# Shaping a minibinder against a histone-domain protein

The target is a histone H2A/H2B/H3 domain-containing protein from Tritrichomonadida, possibly a single domain of it. The site joins a methionine-bearing patch early in the chain to a basic helix-loop-helix stretch near its end.

Target sequence: MFLSGACADNILKTVLPDVTLSSMGLMDLNNGILLLIDRITNNIAPLVEMKAEEVELALHHFLPENLIEAAKTAANAAVQKFTSSGAKIEKCEEKDFPLDDLLSRLREKYHSVRINENTVVYMASCIETAVAELLKACGEKAMTQNRKQISRMDVKWVLANNFEIAPFFT

Starting 64-residue binder: PIRQIIAETEKAFMGGSNDVPEHKRLLAEAEAILANSEGESPMDIAMLEESISDYRQSIEGAES

Here is the predicted structure of the unmutated complex.
Amino acid sequence: MFLSGACADNILKTVLPDVTLSSMGLMDLNNGILLLIDRITNNIAPLVEMKAEEVELALHHFLPENLIEAAKTAANAAVQKFTSSGAKIEKCEEKDFPLDDLLSRLREKYHSVRINENTVVYMASCIETAVAELLKACGEKAMTQNRKQISRMDVKWVLANNFEIAPFFT
Amino acid sequence: PIRQIIAETEKAFMGGSNDVPEHKRLLAEAEAILANSEGESPMDIAMLEESISDYRQSIEGAES
């Protein structure tokens, strides 16, 4: 499982603080995240180094315009914070976005290409933005039925009916 | 029968119907199947339990 329950809960609280995510919903979310990672990387053909610009260009192949600008804004801010702190990608705590796992997945796919750590931070922030939007839509669906927990069926419903979000995760 | 009721509850949920009598009938059938689900896979049981929880909450909200 790529994203932990603790990490997913942290993201969900930023958009809907009174809503929770079920264990079965978390499993469906993670299946969607793995597909999103594959779609991003399948639209990148790096030669020597994978840069954040290549991630940005890949997003334009399948993301709606309204979410691209939000993702780019968040991702640029995250990269700026990462570079100004002098941080390195190390083993992440369970509650944090798994930058180390993402970096490992990219290195496995592109082992002849240098993976800039800024690129991993950029991609992670784009994924977080997309996940936040998915969880927000799922929680809003649940609340229309007087529920405060996102279930597996809420995730399936959003991905079948929300054409602005579905392209990220399907 | 457990996978059949899981699929049936998903189909009704995805259809977006506000047919409370139909949802109550599906909930009752799902509860009966869960009560007789010894030997079924833990994943199928968990999926059915979540569907039941969703239907109970949705019906309660529609009637309040």

Nothing here is measured in a lab: the structures are predicted, and every outcome is computed from them. Each trial makes its swaps in the running best binder.

## Helix 3 and its surroundings

Problem: What does S51I, in the middle of helix 3, do?

Solution: It comes out behind in the prediction and is dropped. Binder Ser51 only grazes target Arg152 and Met153. With isoleucine the binder cannot be placed reliably, so the contacts offer no explanation.

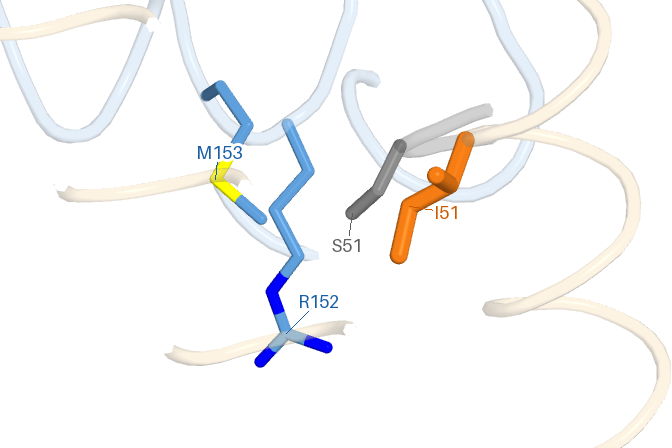
S51I beside target Arg152 and Met153, with the old side chain gray, the new one orange and target residues blue. Here and below, any dashes link polar atoms that lie close in one sampled model; the discussion ignores those that don't recur across predictions.

Problem: How does M47Y+D54S, both in helix 3, fare?

Solution: The pair comes out ahead in the prediction and becomes the running best. Binder Tyr47 keeps methionine's packing against target Met24 and Arg152 and also reaches Met153. Binder Ser54 still touches target Arg147 but gives up aspartate's salt bridge to it, hydrogen bond to Ser151 and packing on Met153. Binder Phe13 leaves target Gln145. The broad tyrosine ring may outweigh these losses, though neither swap is isolated.

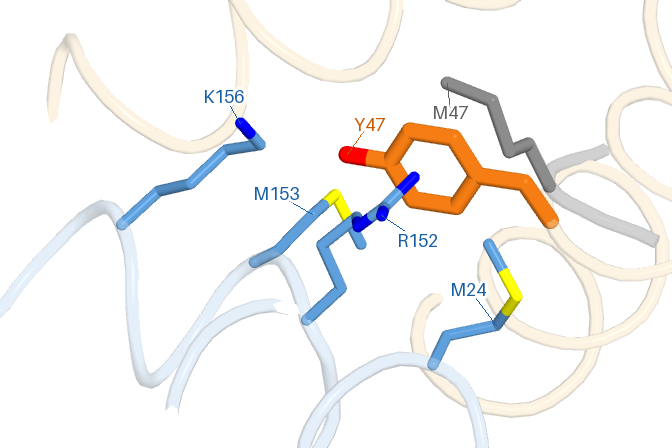
M47Y with target Met24, Arg152, Met153 and Lys156.

Problem: What follows from Q4R+S51I, in helices 1 and 3?

Solution: In the prediction this trial comes out ahead, and both swaps are kept. Binder position 4 makes no lasting contact before or after, while Ile51 packs against target Met153, which serine only brushed. Since S51I fell behind earlier, its new neighbours may make isoleucine a better fit, but binder Arg4 could also contribute.

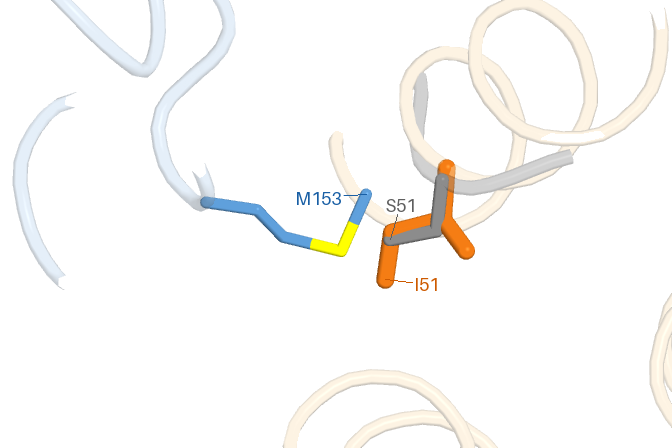
S51I with target Met153.

Problem: Does A46L+G61K, toward opposite ends of helix 3, change anything?

Solution: It comes out about level in the prediction, so the running best stays. Binder Leu46 rests on target Met24, and binder Lys61 on target Gln145 and Asn146, where the smaller residues hardly reached. Added contact need not bring a gain.

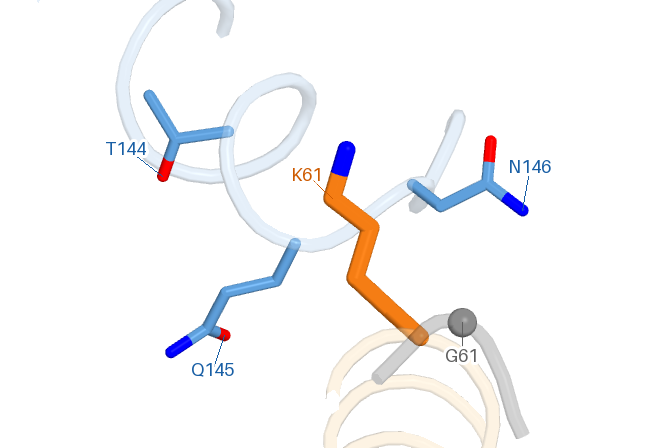
G61K with target Thr144, Gln145 and Asn146.

Problem: What is the effect of Y47L in helix 3?

Solution: The design comes out far behind in the prediction, and tyrosine stays. Binder Tyr47 spans target Met24, Arg152 and Met153, whereas leucine yields no dependable placement. Hydrophobicity alone seems insufficient: a short, branched side chain may lack the reach of tyrosine or the original methionine.

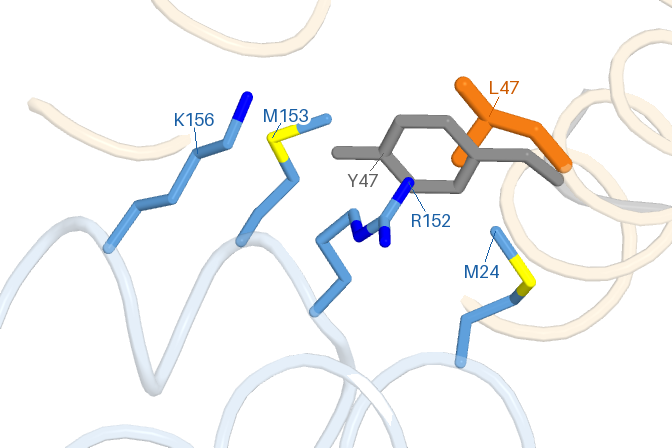
Y47L with target Met24, Arg152, Met153 and Lys156.

## The contact face of helix 1

Problem: How does M14R, late in helix 1, compare?

Solution: It comes out far behind in the prediction and is discarded. Binder Met14 lies against target Lys156 and Trp157, while arginine merely skims Lys141 and Trp157. A positive charge probably suits this lysine-flanked tryptophan less well than a flexible, nonpolar side chain does.

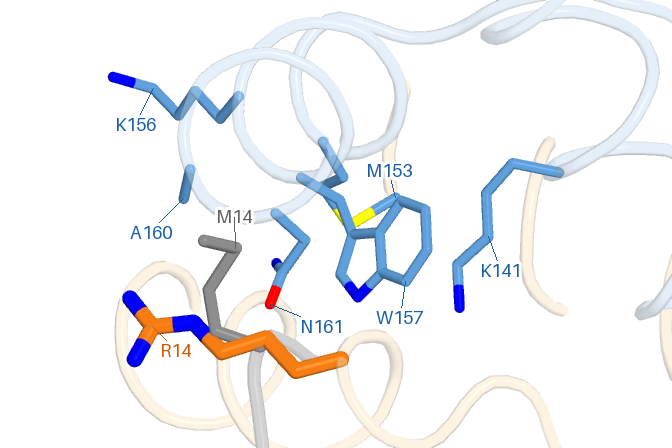
M14R with target residues including Lys141, Lys156 and Trp157.

Problem: What about F13V, next door?

Solution: Valine comes out far behind in the prediction, so phenylalanine remains. Binder Phe13 covers target Lys141, Met153, Asp154 and Trp157; valine retains only Met153 and Trp157. Binder Tyr55 and Ser58 also lose their packing on target Met153 and Gln145, respectively, suggesting that the large ring helps seat both helices.

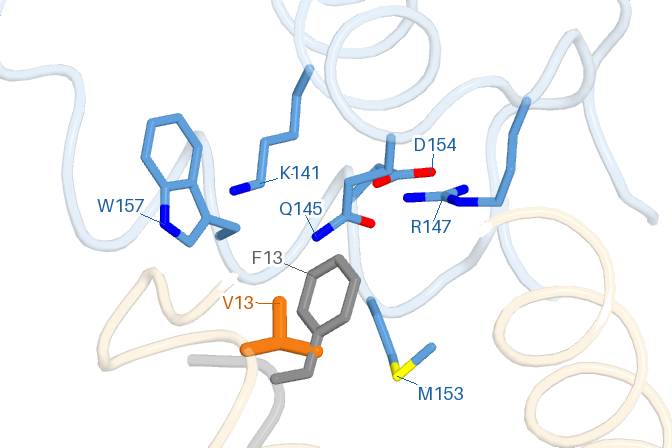
F13V with target residues including Lys141, Met153, Asp154 and Trp157.

## Along the face of helix 3

Problem: Where does E50T, in mid-helix, leave the design?

Solution: It comes out far behind in the prediction and is not kept. Binder Glu50 hydrogen-bonds to target Ser22 and the Arg152 backbone while packing against Met24 and Ser151. The threonine variant has no trustworthy pose, plausibly because its side chain is too short to bridge the two parts of the site.

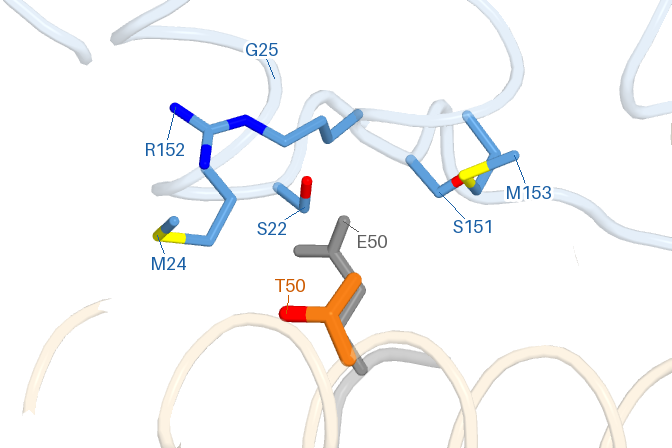
E50T with target residues including Ser22, Met24, Ser151 and Arg152.

Problem: And E50K, at the same position?

Solution: Lysine too comes out far behind in the prediction, and glutamate stays. Again the binder's placement is uncertain. Lysine has length, but its side chain cannot accept hydrogen bonds and would bring positive charge near target Arg152. Both reach and chemistry appear to matter.

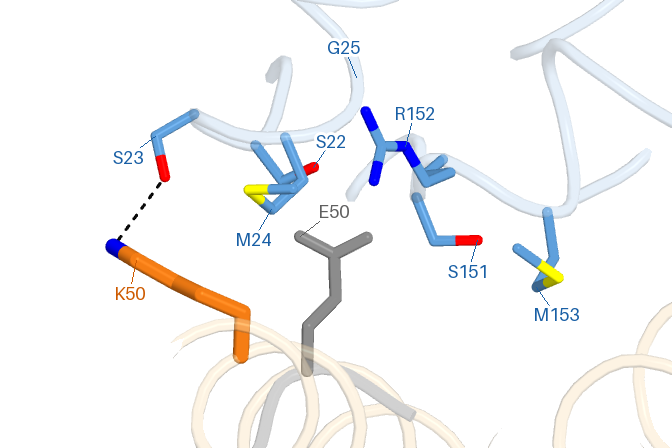
E50K with target residues including Ser22, Met24, Ser151 and Arg152.

Problem: What does S54L do, one turn along?

Solution: The prediction puts it about level, and serine is retained. Binder Ser54 now only brushes target Arg147, Ser151 and Met153, whereas leucine packs against Arg147 and Met153. Binder Glu10 gains contact with target Met153 as binder Ser58 loses target Gln145. This position seems fairly tolerant.

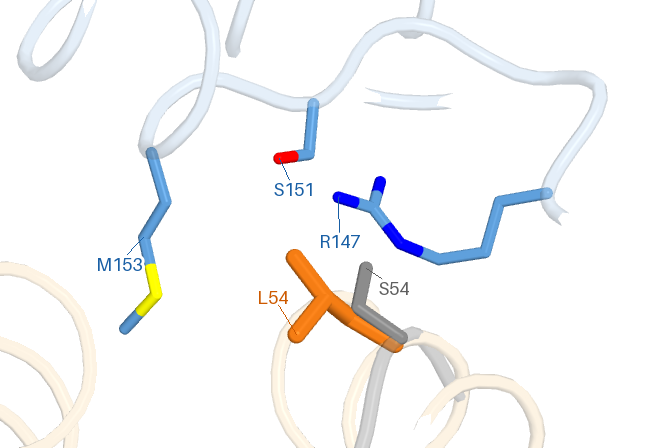
S54L with target Arg147, Ser151 and Met153.

Problem: How does Y55S+G61N, later in helix 3, perform?

Solution: The pair comes out behind in the prediction and is set aside. Binder Ser55 loses tyrosine's packing on target Met153. Binder Asn61, unlike glycine, hydrogen-bonds to the backbone of target Gln145 and Asn146, and binder Ser58 gains hydrogen bonds to target Gln145 and Arg147. These polar additions may not repay the lost aromatic packing, although the swaps are not separated.

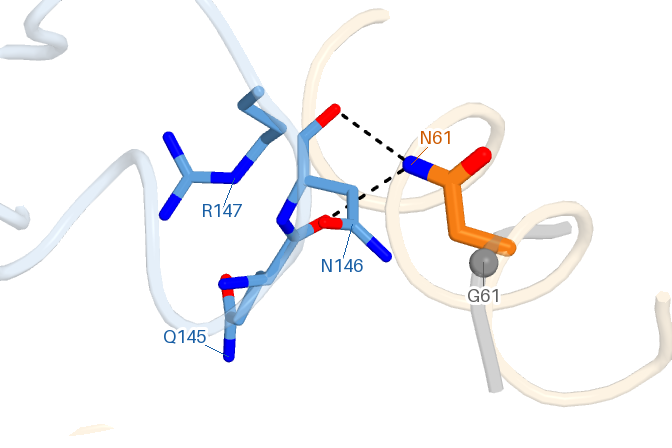
G61N with target Gln145, Asn146 and Arg147.

## Both helices and the loop after helix 1

Problem: What comes of A12V in helix 1?

Solution: It comes out ahead in the prediction and is carried forward. Binder Ala12 has no steady contact, and valine only grazes target Gln145, so the effect may be indirect. Binder Thr9 and Glu10 gain packing on target Met153, and binder Phe13 trades packing on target Lys141 and Asp154 for a hydrogen bond from its backbone to Lys141. Binder Glu10 also stops packing on target Lys156.

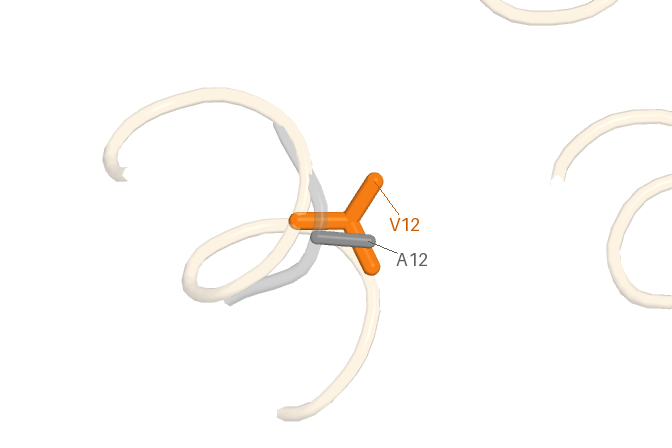
A12V, with the old binder laid onto the new pose and no target residue near enough to draw.

Problem: How does G16Q, in the adjoining loop, turn out?

Solution: Glutamine comes out far behind in the prediction and is rejected. Binder Gly16 lightly touches target Lys141 and Gln145; glutamine instead skims Trp157, and the backbone of binder Ser17 loses its hydrogen bond to target Gln145. Glycine may permit a loop shape that glutamine resists.

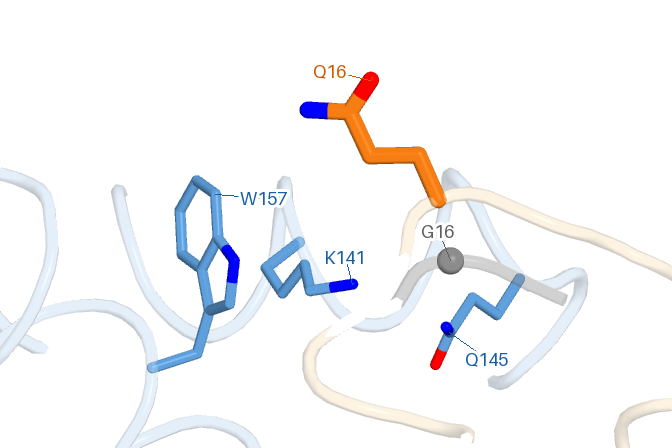
G16Q with target Lys141, Gln145 and Trp157.

Problem: What does Q57T+S58R do in helix 3?

Solution: Together they come out far behind in the prediction, and neither is kept. Binder Thr57 still packs on target Arg147 but lacks glutamine's hydrogen bonds to the Lys148 and Gln149 backbone. Binder Arg58 bonds to target Gln145, whose backbone serine engaged, but sits close to the likewise positive Arg147. Binder Thr9, Glu10 and Phe13 lose contacts too, including the salt bridge to target Lys156. Shorter reach, repulsion or both could be responsible.

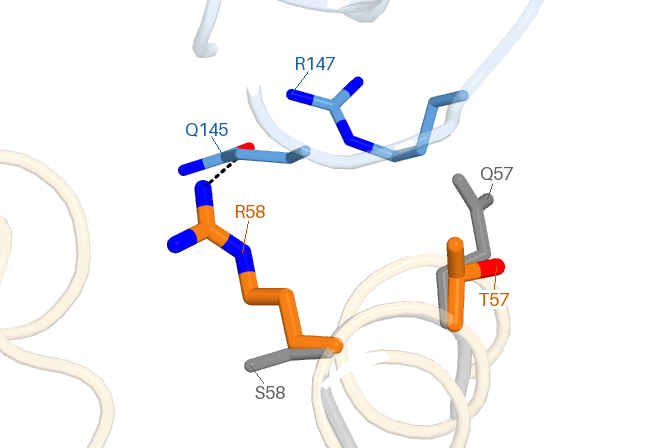
Q57T+S58R with target Gln145 and Arg147, the old binder laid onto the new pose.

Problem: How does E50F+S54I, also in helix 3, compare?

Solution: This trial comes out far behind in the prediction, leaving the running best unchanged. No reliable pose emerges. Phenylalanine cannot make binder Glu50's hydrogen bonds to target Ser22 and the Met24 and Arg152 backbone, while binder Ser54 has only faint contacts to lose. The earlier single swaps point to position 50, without clearing isoleucine.

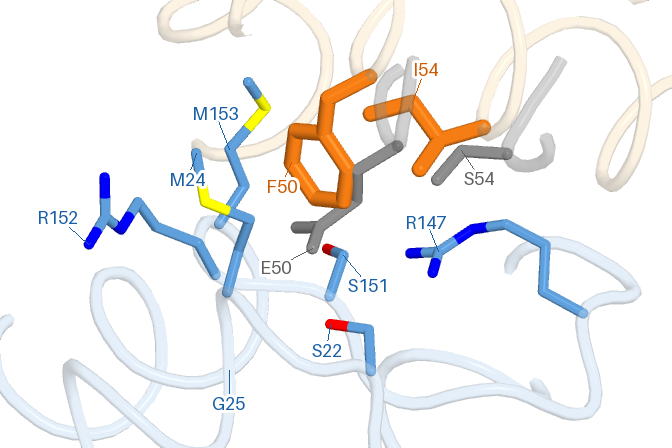
E50F+S54I with target residues including Ser22, Met24, Arg147 and Arg152.

Problem: What is the result of S17T+G61A, in the loop and helix 3?

Solution: In the prediction it comes out far behind, and both swaps are dropped. Binder Thr17 loses the hydrogen bond from serine's backbone to target Gln145. Binder Ala61 packs on that glutamine, where glycine only grazed target Asn146. Binder Glu10, Tyr55 and Ser58 gain packing, but Thr9 and Glu10 leave target Met153, and binder Phe13 loses its bond to target Lys141. Threonine's branching may disturb the loop, though neither swap is tested alone.

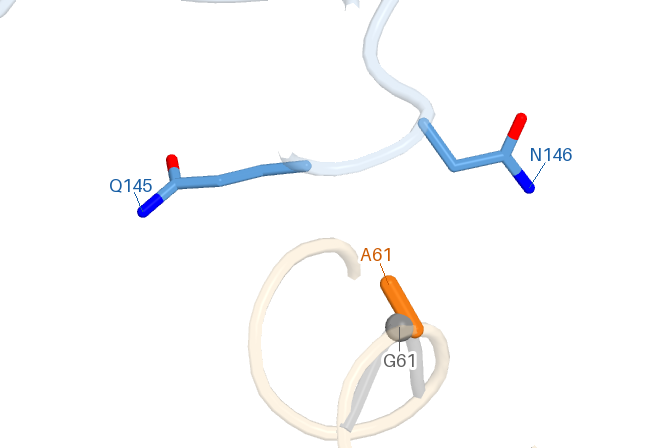
G61A with target Gln145 and Asn146, the old binder laid onto the new pose.

Problem: What does T9S do in helix 1?

Solution: Serine comes out ahead in the prediction and is adopted. Binder position 9 goes from packing on target Met153 to brushing it, while binder Met14 gains contact with that methionine and binder Phe13 stops packing on target Gln145. Removing a methyl group may let the helix settle differently.

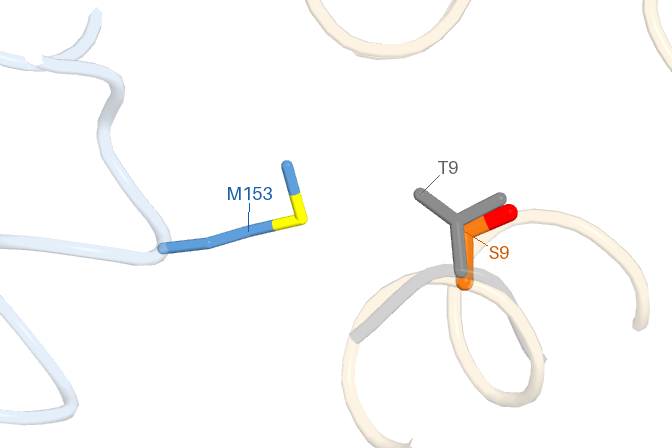
T9S with target Met153.

## The whole interface

The overall best carries Q4R+T9S+A12V+M47Y+S51I+D54S. It comes out far ahead of the start in the prediction, with a confidently modelled interface.

Final sequence: PIRRIIAESEKVFMGGSNDVPEHKRLLAEAEAILANSEGESPMDIAYLEEIISSYRQSIEGAES

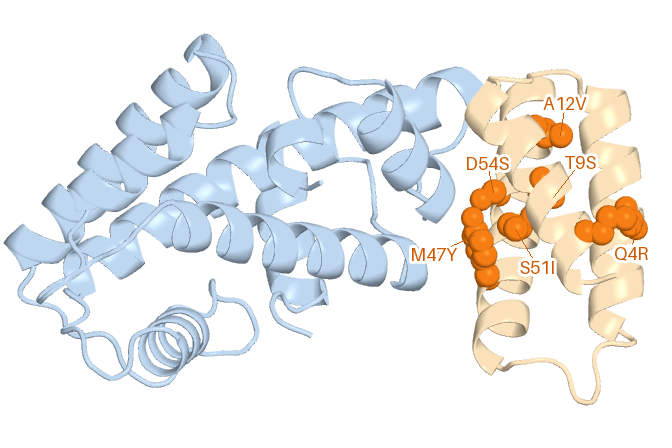
The final complex, with the target pale blue, the binder pale orange and side chains that differ from the start as orange spheres.

The predictions favor nonpolar cover around target Met153: aromatic rings at binder positions 13 and 47, methionine at 14 reaching target Trp157 and, in this setting, isoleucine at 51. Binder Met43, never varied, covers target Met24 and Met27.

Among polar contacts, they favor binder Glu50 bridging target Ser22 and the Arg152 backbone. The best design also keeps binder Glu10 paired with target Lys156, binder Gln57 and Ser58 bonding to the target's backbone, and the binder's Gly16-Ser17-Asn18 loop beside target Gln145.

The predictions argue against shrinking the rings at binder positions 13 and 47, replacing Glu50, enlarging Gly16, or placing positive charge at 14 and possibly 58, close to the target's own basic residues.